Scientist: The target is an SprT-like domain-containing protein from Bacillota.

Target sequence: MKKVNVLGTTYTVKERNEKSDSKLKECEGYCDPTIKVCVVDDMKDAEKNFSSKDDLNKFKKKVTRHELIHAFLYESGLGENSWAWNEEIVDWLAYQFPKLAQAFKEAGCFE

Starting binder sequence: MTFEERAAALTARLRAAHARYEATGELDDEGAKELIREALELRRQHKPSQGPLIKRVGKAARRVLFALDRRGFDTDFFEVLR

Colleague: All structures and effects here are computed rather than measured, with each effect drawn from a comparison of predicted interfaces.

Scientist: What does K55N/R70V do to the starting binder?

Colleague: It is predicted to destabilize the complex. In binder helix 3, K55 forms a salt bridge with target E67, hydrogen-bonds to the G29 backbone and lies against C27 and E87. The shorter, neutral asparagine keeps only the E87 contact. V70, further along the helix, gives up arginine's hydrogen bond to the target's K48 backbone, so either edit could be responsible.

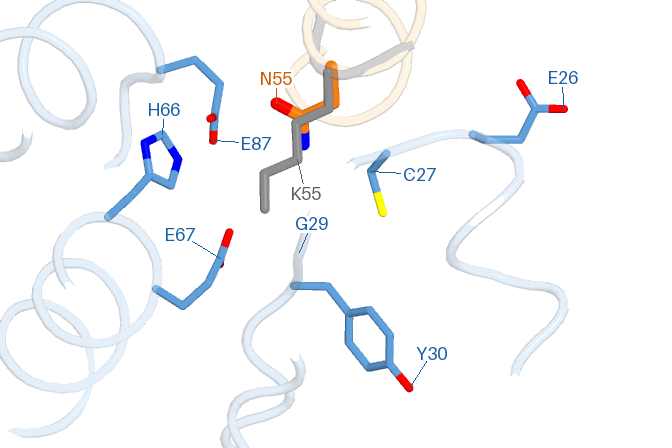
K55N is shown with the old side chain in gray, the new one in orange, and target residues including G29, E67 and E87 in blue. Here and below, any dashes link polar atoms that lie close in one sampled model; some don't hold up in repeat predictions, and the text doesn't count them.

Scientist: How does F66H/E79H compare with the start?

Colleague: This variant is also predicted to destabilize the complex. Histidine at binder position 66, in helix 3, stays against target F50 and hydrogen-bonds to the N49 backbone. In the binder's tail, H79 only grazes target Y95, where glutamate has both packing and a hydrogen bond. The new bond apparently cannot cover the losses.

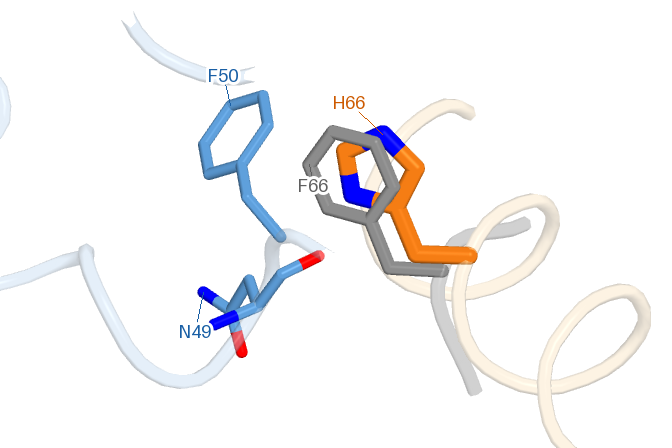
F66H is shown beside target N49 and F50.

Scientist: What about P48E/I54H?

Colleague: The prediction is a large destabilization. P48, in the binder loop before helix 3, nestles against target E80, W83 and W85, while binder I54 rests on target E87. A carboxylate plausibly suits that aromatic and acidic patch poorly, but the variant cannot be placed reliably, so its contacts are unknown.

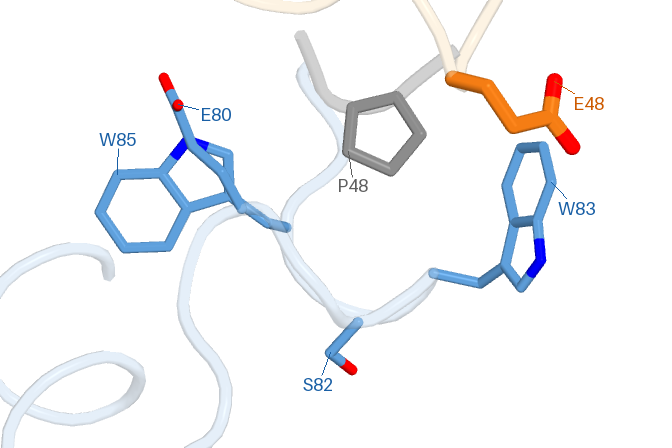
P48E is overlaid on the earlier design's pose, near target E80, W83 and W85.

Scientist: And P48A/F66N?

Colleague: That pair is predicted to destabilize the complex. Alanine keeps target W85 but no longer reaches E80 or W83. Binder N66 hydrogen-bonds to the target's N49 backbone and loses F50. Both edits remove a ring from an aromatic neighbor, which suggests that lost nonpolar packing is the cost.

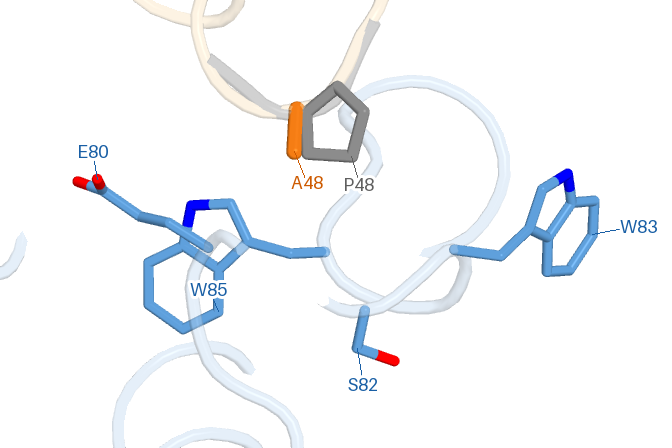
P48A appears with target E80, W83 and W85.

Scientist: What happens with K55H alone?

Colleague: It is predicted to destabilize the complex. Histidine preserves the contacts with target C27, G29 and E87 and adds a hydrogen bond to E87, but the salt bridge to E67 disappears. Since histidine is shorter than lysine and mostly neutral, this acidic site probably prefers a positive charge with a long reach.

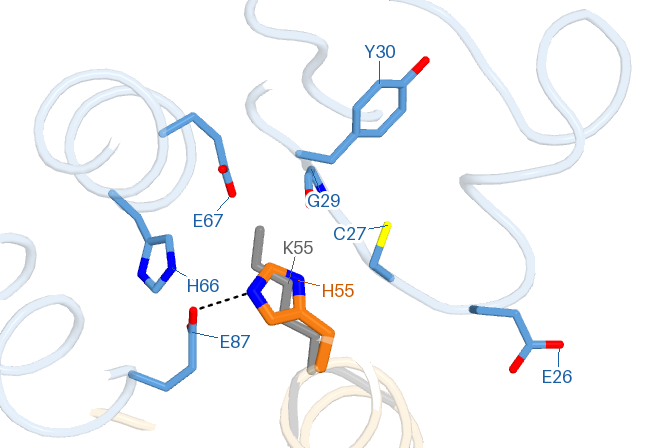
K55H is shown among target C27, G29, E67 and E87.

Scientist: How does E79I fare?

Colleague: A less stable complex is predicted, so the start remains the running best. Isoleucine still leans on target Y95, but its side chain cannot hydrogen-bond. Binder R82 also loses its backbone hydrogen bond to target K62. Glutamate may therefore help position the tail in a way that packing alone does not.

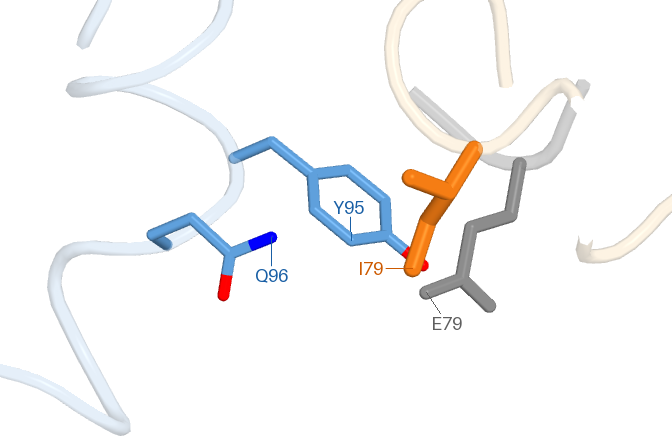
E79I is drawn next to target Y95 and Q96.

Scientist: What is the effect of R56M/V80F?

Colleague: It is predicted to stabilize the complex and becomes the running best. In helix 3, M56 gives up a salt bridge to target E26 but retains the packing and the backbone-to-backbone hydrogen bond. In the tail, F80 trades a backbone hydrogen bond to target K62 for contact with W92 and Y95. That aromatic packing is a likely source of the gain, though neither edit is tested alone.

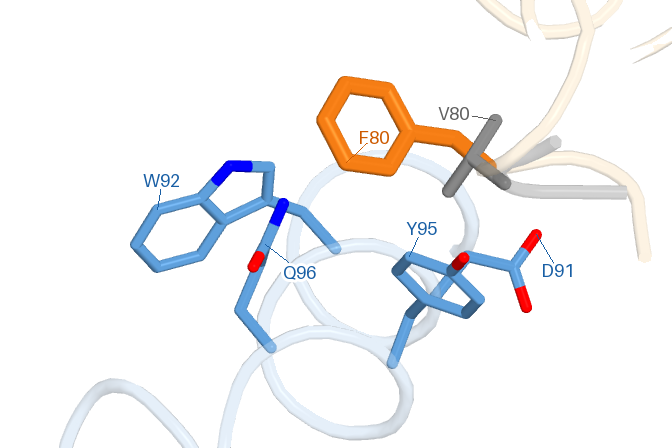
V80F is shown with target D91, W92, Y95 and Q96.

Scientist: With those carried forward, what does E79W do?

Colleague: The edit is predicted to destabilize the complex. Tryptophan finds no lasting contact to replace glutamate's hold on target Y95. Binder R82 also switches its backbone hydrogen bond from target K62 to Y95, suggesting that the tail shifts. An aromatic neighbor does not guarantee that a large ring will fit.

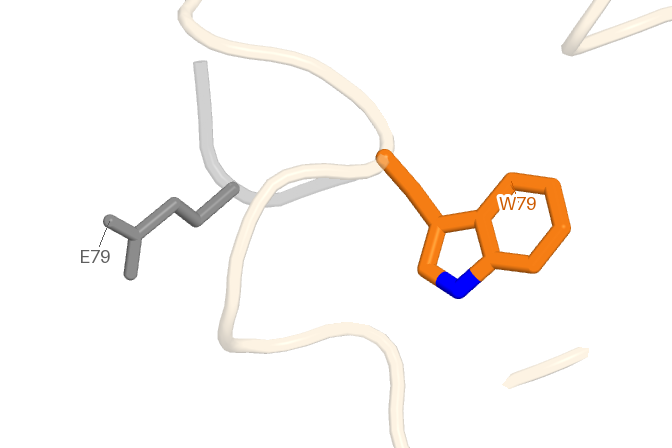
E79W is shown with the old binder laid onto the new pose and no target residue close enough to draw.

Scientist: And R15E/R44Y?

Colleague: Together they are predicted to destabilize the complex sharply. In the running best, R15 of helix 1 only brushes target K25 and E26, and its replacement has no consistent contact. Position 44 in helix 2 skims target E88 with either side chain. These contacts do not explain so large an effect. One possibility is that removing two positive charges and adding a negative one is costly against an acidic surface.

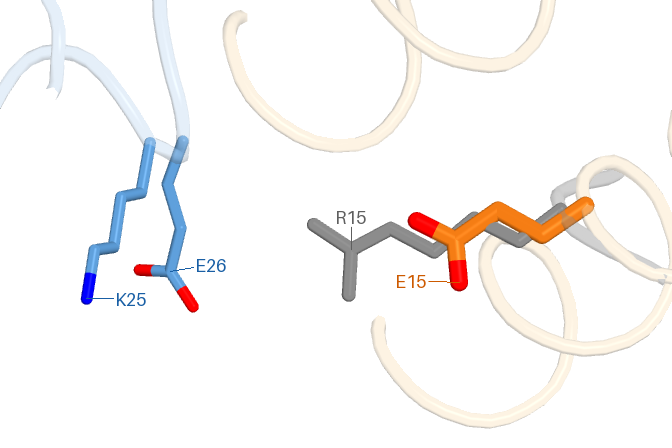
R15E appears near target K25 and E26.

Scientist: What does R70L give?

Colleague: It is predicted to stabilize the complex, and it joins the running best. Arginine's hydrogen bond to the target's K48 backbone gives way to leucine packing against N49 and S51, and binder F66 gains contact with target F59. Leucine seems to fit this surface well, whereas the shorter valine seen earlier hardly reaches it.

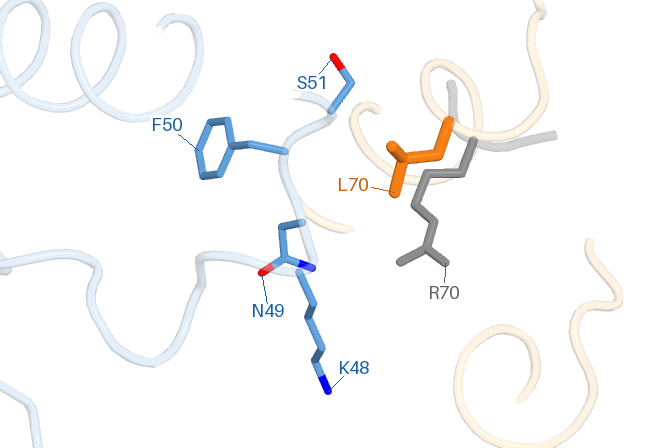
R70L is shown alongside target K48, N49, F50 and S51.

Scientist: How about F73V/F77E?

Colleague: A more stable complex is predicted, so both edits are carried forward. Neither of these binder loop positions holds a contact with the target before or after, so direct contacts do not explain the gain. Binder E79 does recover its hydrogen bond to target Y95, which comes and goes between models. Replacing the two phenylalanines may alter how the tail settles.

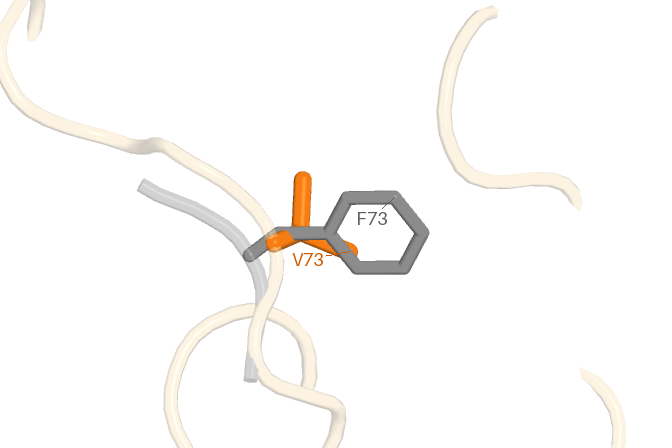
F73V is shown with no target residue near enough to draw.

Scientist: What follows from K59H/R63N?

Colleague: These helix 3 edits are predicted to destabilize the complex. Binder K59 has a salt bridge to target E18 and a hydrogen bond to the L24 backbone. Histidine loses both, although it lies along target E26, C27 and E28 and hydrogen-bonds to E28. N63 drops arginine's salt bridge to E28, and binder M56 loses its backbone bond to E26. Weaker charge pairing is a reasonable explanation.

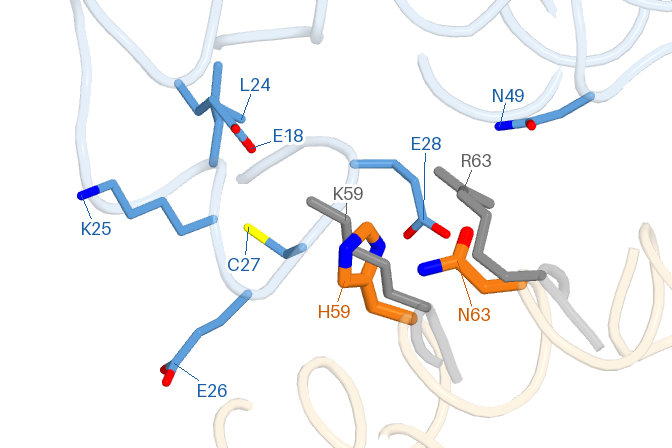
K59H/R63N is drawn with target residues including E18, L24, E26 and E28.

Scientist: And H46Q/E79M?

Colleague: This variant is predicted to destabilize the complex too. In the binder loop, Q46 reproduces histidine's packing against target N86 and E87 and its hydrogen bond to the E87 backbone. M79 touches target Y95 without glutamate's hydrogen bond. The resemblance to E79I points toward position 79, but H46Q may contribute.

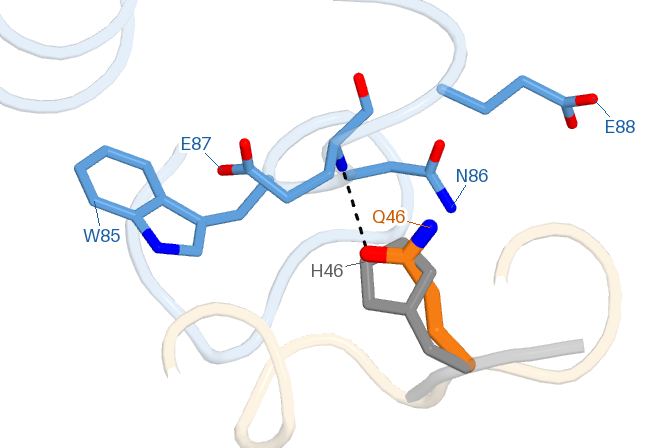
H46Q is shown beside target W85, N86, E87 and E88.

Scientist: What does K55R/R63E do?

Colleague: Predicted stability is about unchanged, and the running best stays. R55 keeps the bonds to target G29 and E67, adding a salt bridge to E87 and a hydrogen bond to H66. E63 loses the salt bridge to target E28, while binder R44 gains one to target E88. The gains and losses may cancel, or each may be small.

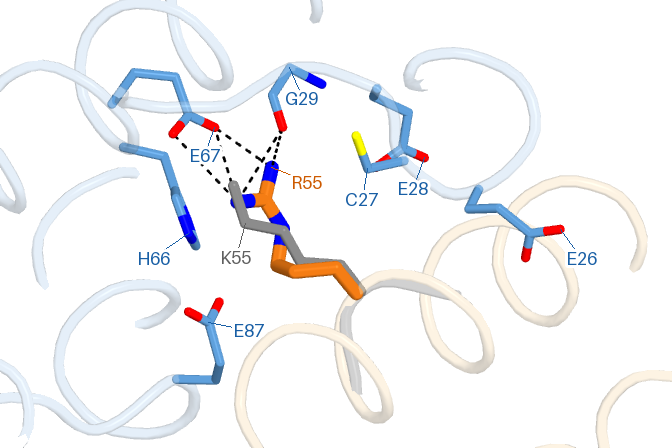
K55R appears among target E28, G29, H66, E67 and E87.

Scientist: And if the pair is K55R/R63N?

Colleague: That is predicted to leave the complex about as stable as the running best, so it is not kept. R55 again pairs with target E67 and E87, and binder R44 with target E88. N63 loses target E28 and only grazes N49. Compared with K59H/R63N, this shows that losing R63 can be tolerated in the models, at least alongside R55.

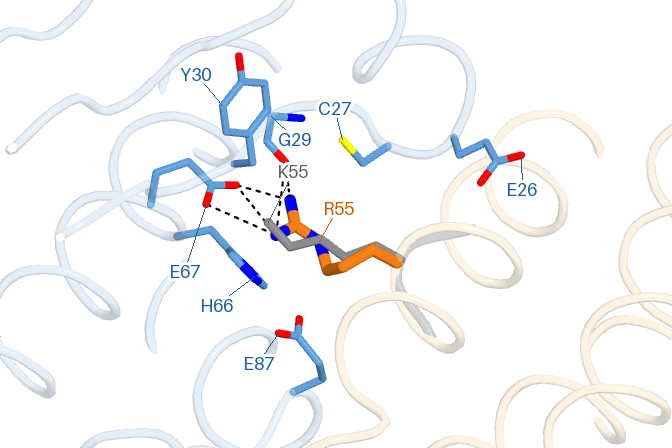
K55R is shown with target G29, Y30, H66, E67 and E87.

Scientist: How does K47P/F66W turn out?

Colleague: It is predicted to destabilize the complex. W66 keeps phenylalanine's contacts with target N49, F50 and F59 and adds M43. However, P47 loses lysine's contact with target W83, and neighboring binder P48 comes away from target E80 and W85. A second proline may bend the loop unfavorably, although the tryptophan's own effect is not isolated.

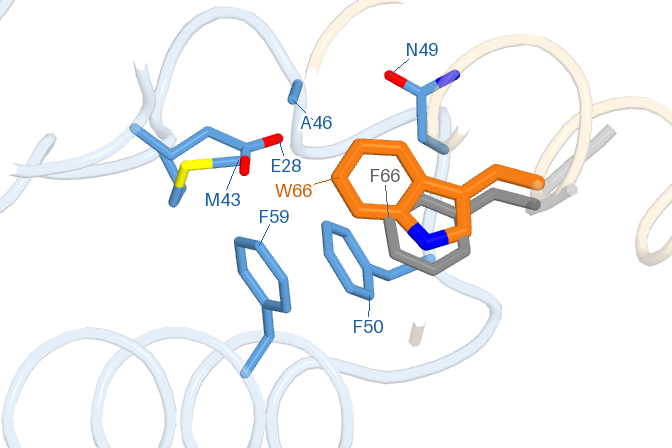
F66W is drawn with target residues including M43, N49, F50 and F59.

Scientist: What about K59I?

Colleague: This single edit is predicted to destabilize the complex greatly. Isoleucine touches only target E28, losing the E18 salt bridge, the L24 backbone hydrogen bond and the C27 contact. Binder R15, F66 and L70 each lose a contact as well. Lysine's long, charged side chain appears to anchor helix 3 in a way that a short, branched hydrocarbon cannot.

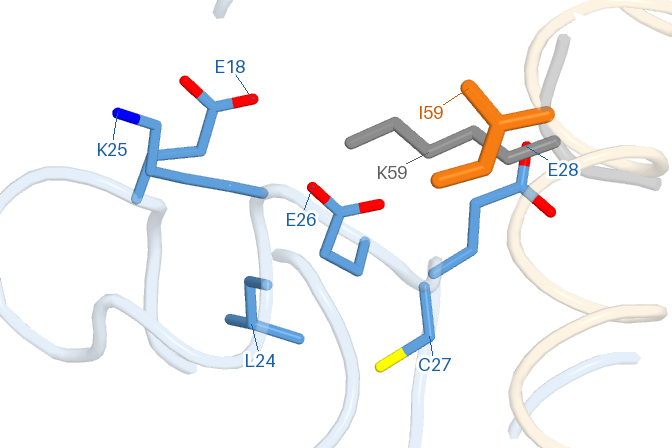
K59I is shown near target E18, L24, C27 and E28.

Scientist: And R43Y?

Colleague: Destabilization is predicted. In helix 2, tyrosine still rests against target E87 and E88, but it replaces arginine's salt bridge to D91 with a hydrogen bond. Binder F80 also shifts from target Y95 and Q96 toward E88 and D91. This cluster of acids probably favors a positive charge over a neutral ring.

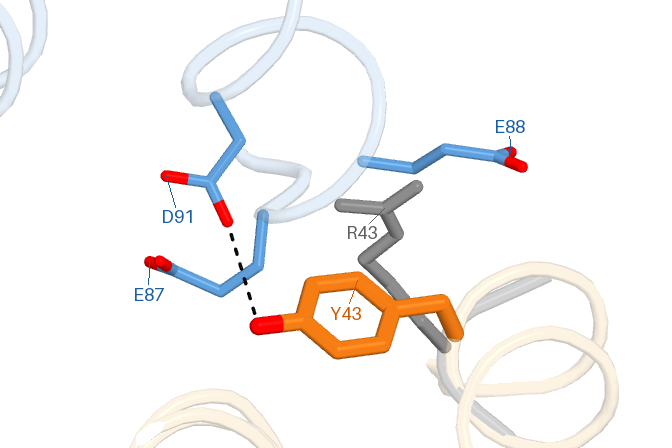
R43Y appears beside target E87, E88 and D91.

Scientist: Which design ranks best overall?

Colleague: The one carrying R56M/R70L/F73V/F77E/V80F, which is predicted to form a far more stable complex than the start, with a confidently modelled interface.

Its sequence is: MTFEERAAALTARLRAAHARYEATGELDDEGAKELIREALELRRQHKPSQGPLIKMVGKAARRVLFALDLRGVDTDEFEFLR

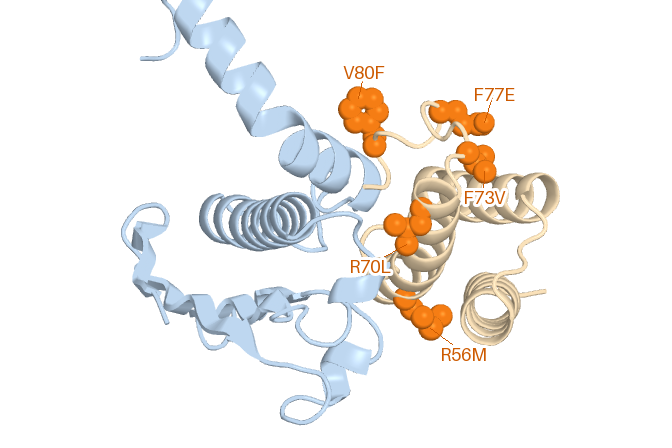
The whole final complex is shown with the target in pale blue, the binder in pale orange and the side chains that differ from the start as orange spheres.

Scientist: So what does this target want from a binder?

Colleague: The predictions favor long, positively charged side chains facing its acids: binder K59 at target E18, binder R43 at target D91, and lysine or perhaps arginine at position 55 for target E67. Around these, they favor nonpolar packing, with binder P48 against target W83 and W85, F66 against target F50 and F59, L70 against target N49 and S51, and F80 against target W92 and Y95. Of those four, only L70 is supported by a single edit. Binder position 79 does best as glutamate, which can hydrogen-bond to target Y95, while the salt bridges from positions 56 and 63 seem more expendable.

The predictions argue against neutral replacements at binder positions 43, 55 and 59, and against hydrophobic ones at 79. With less certainty, because the edits come in pairs, they also disfavor altering the K47 and P48 loop or stripping the positive charges from positions 15 and 44.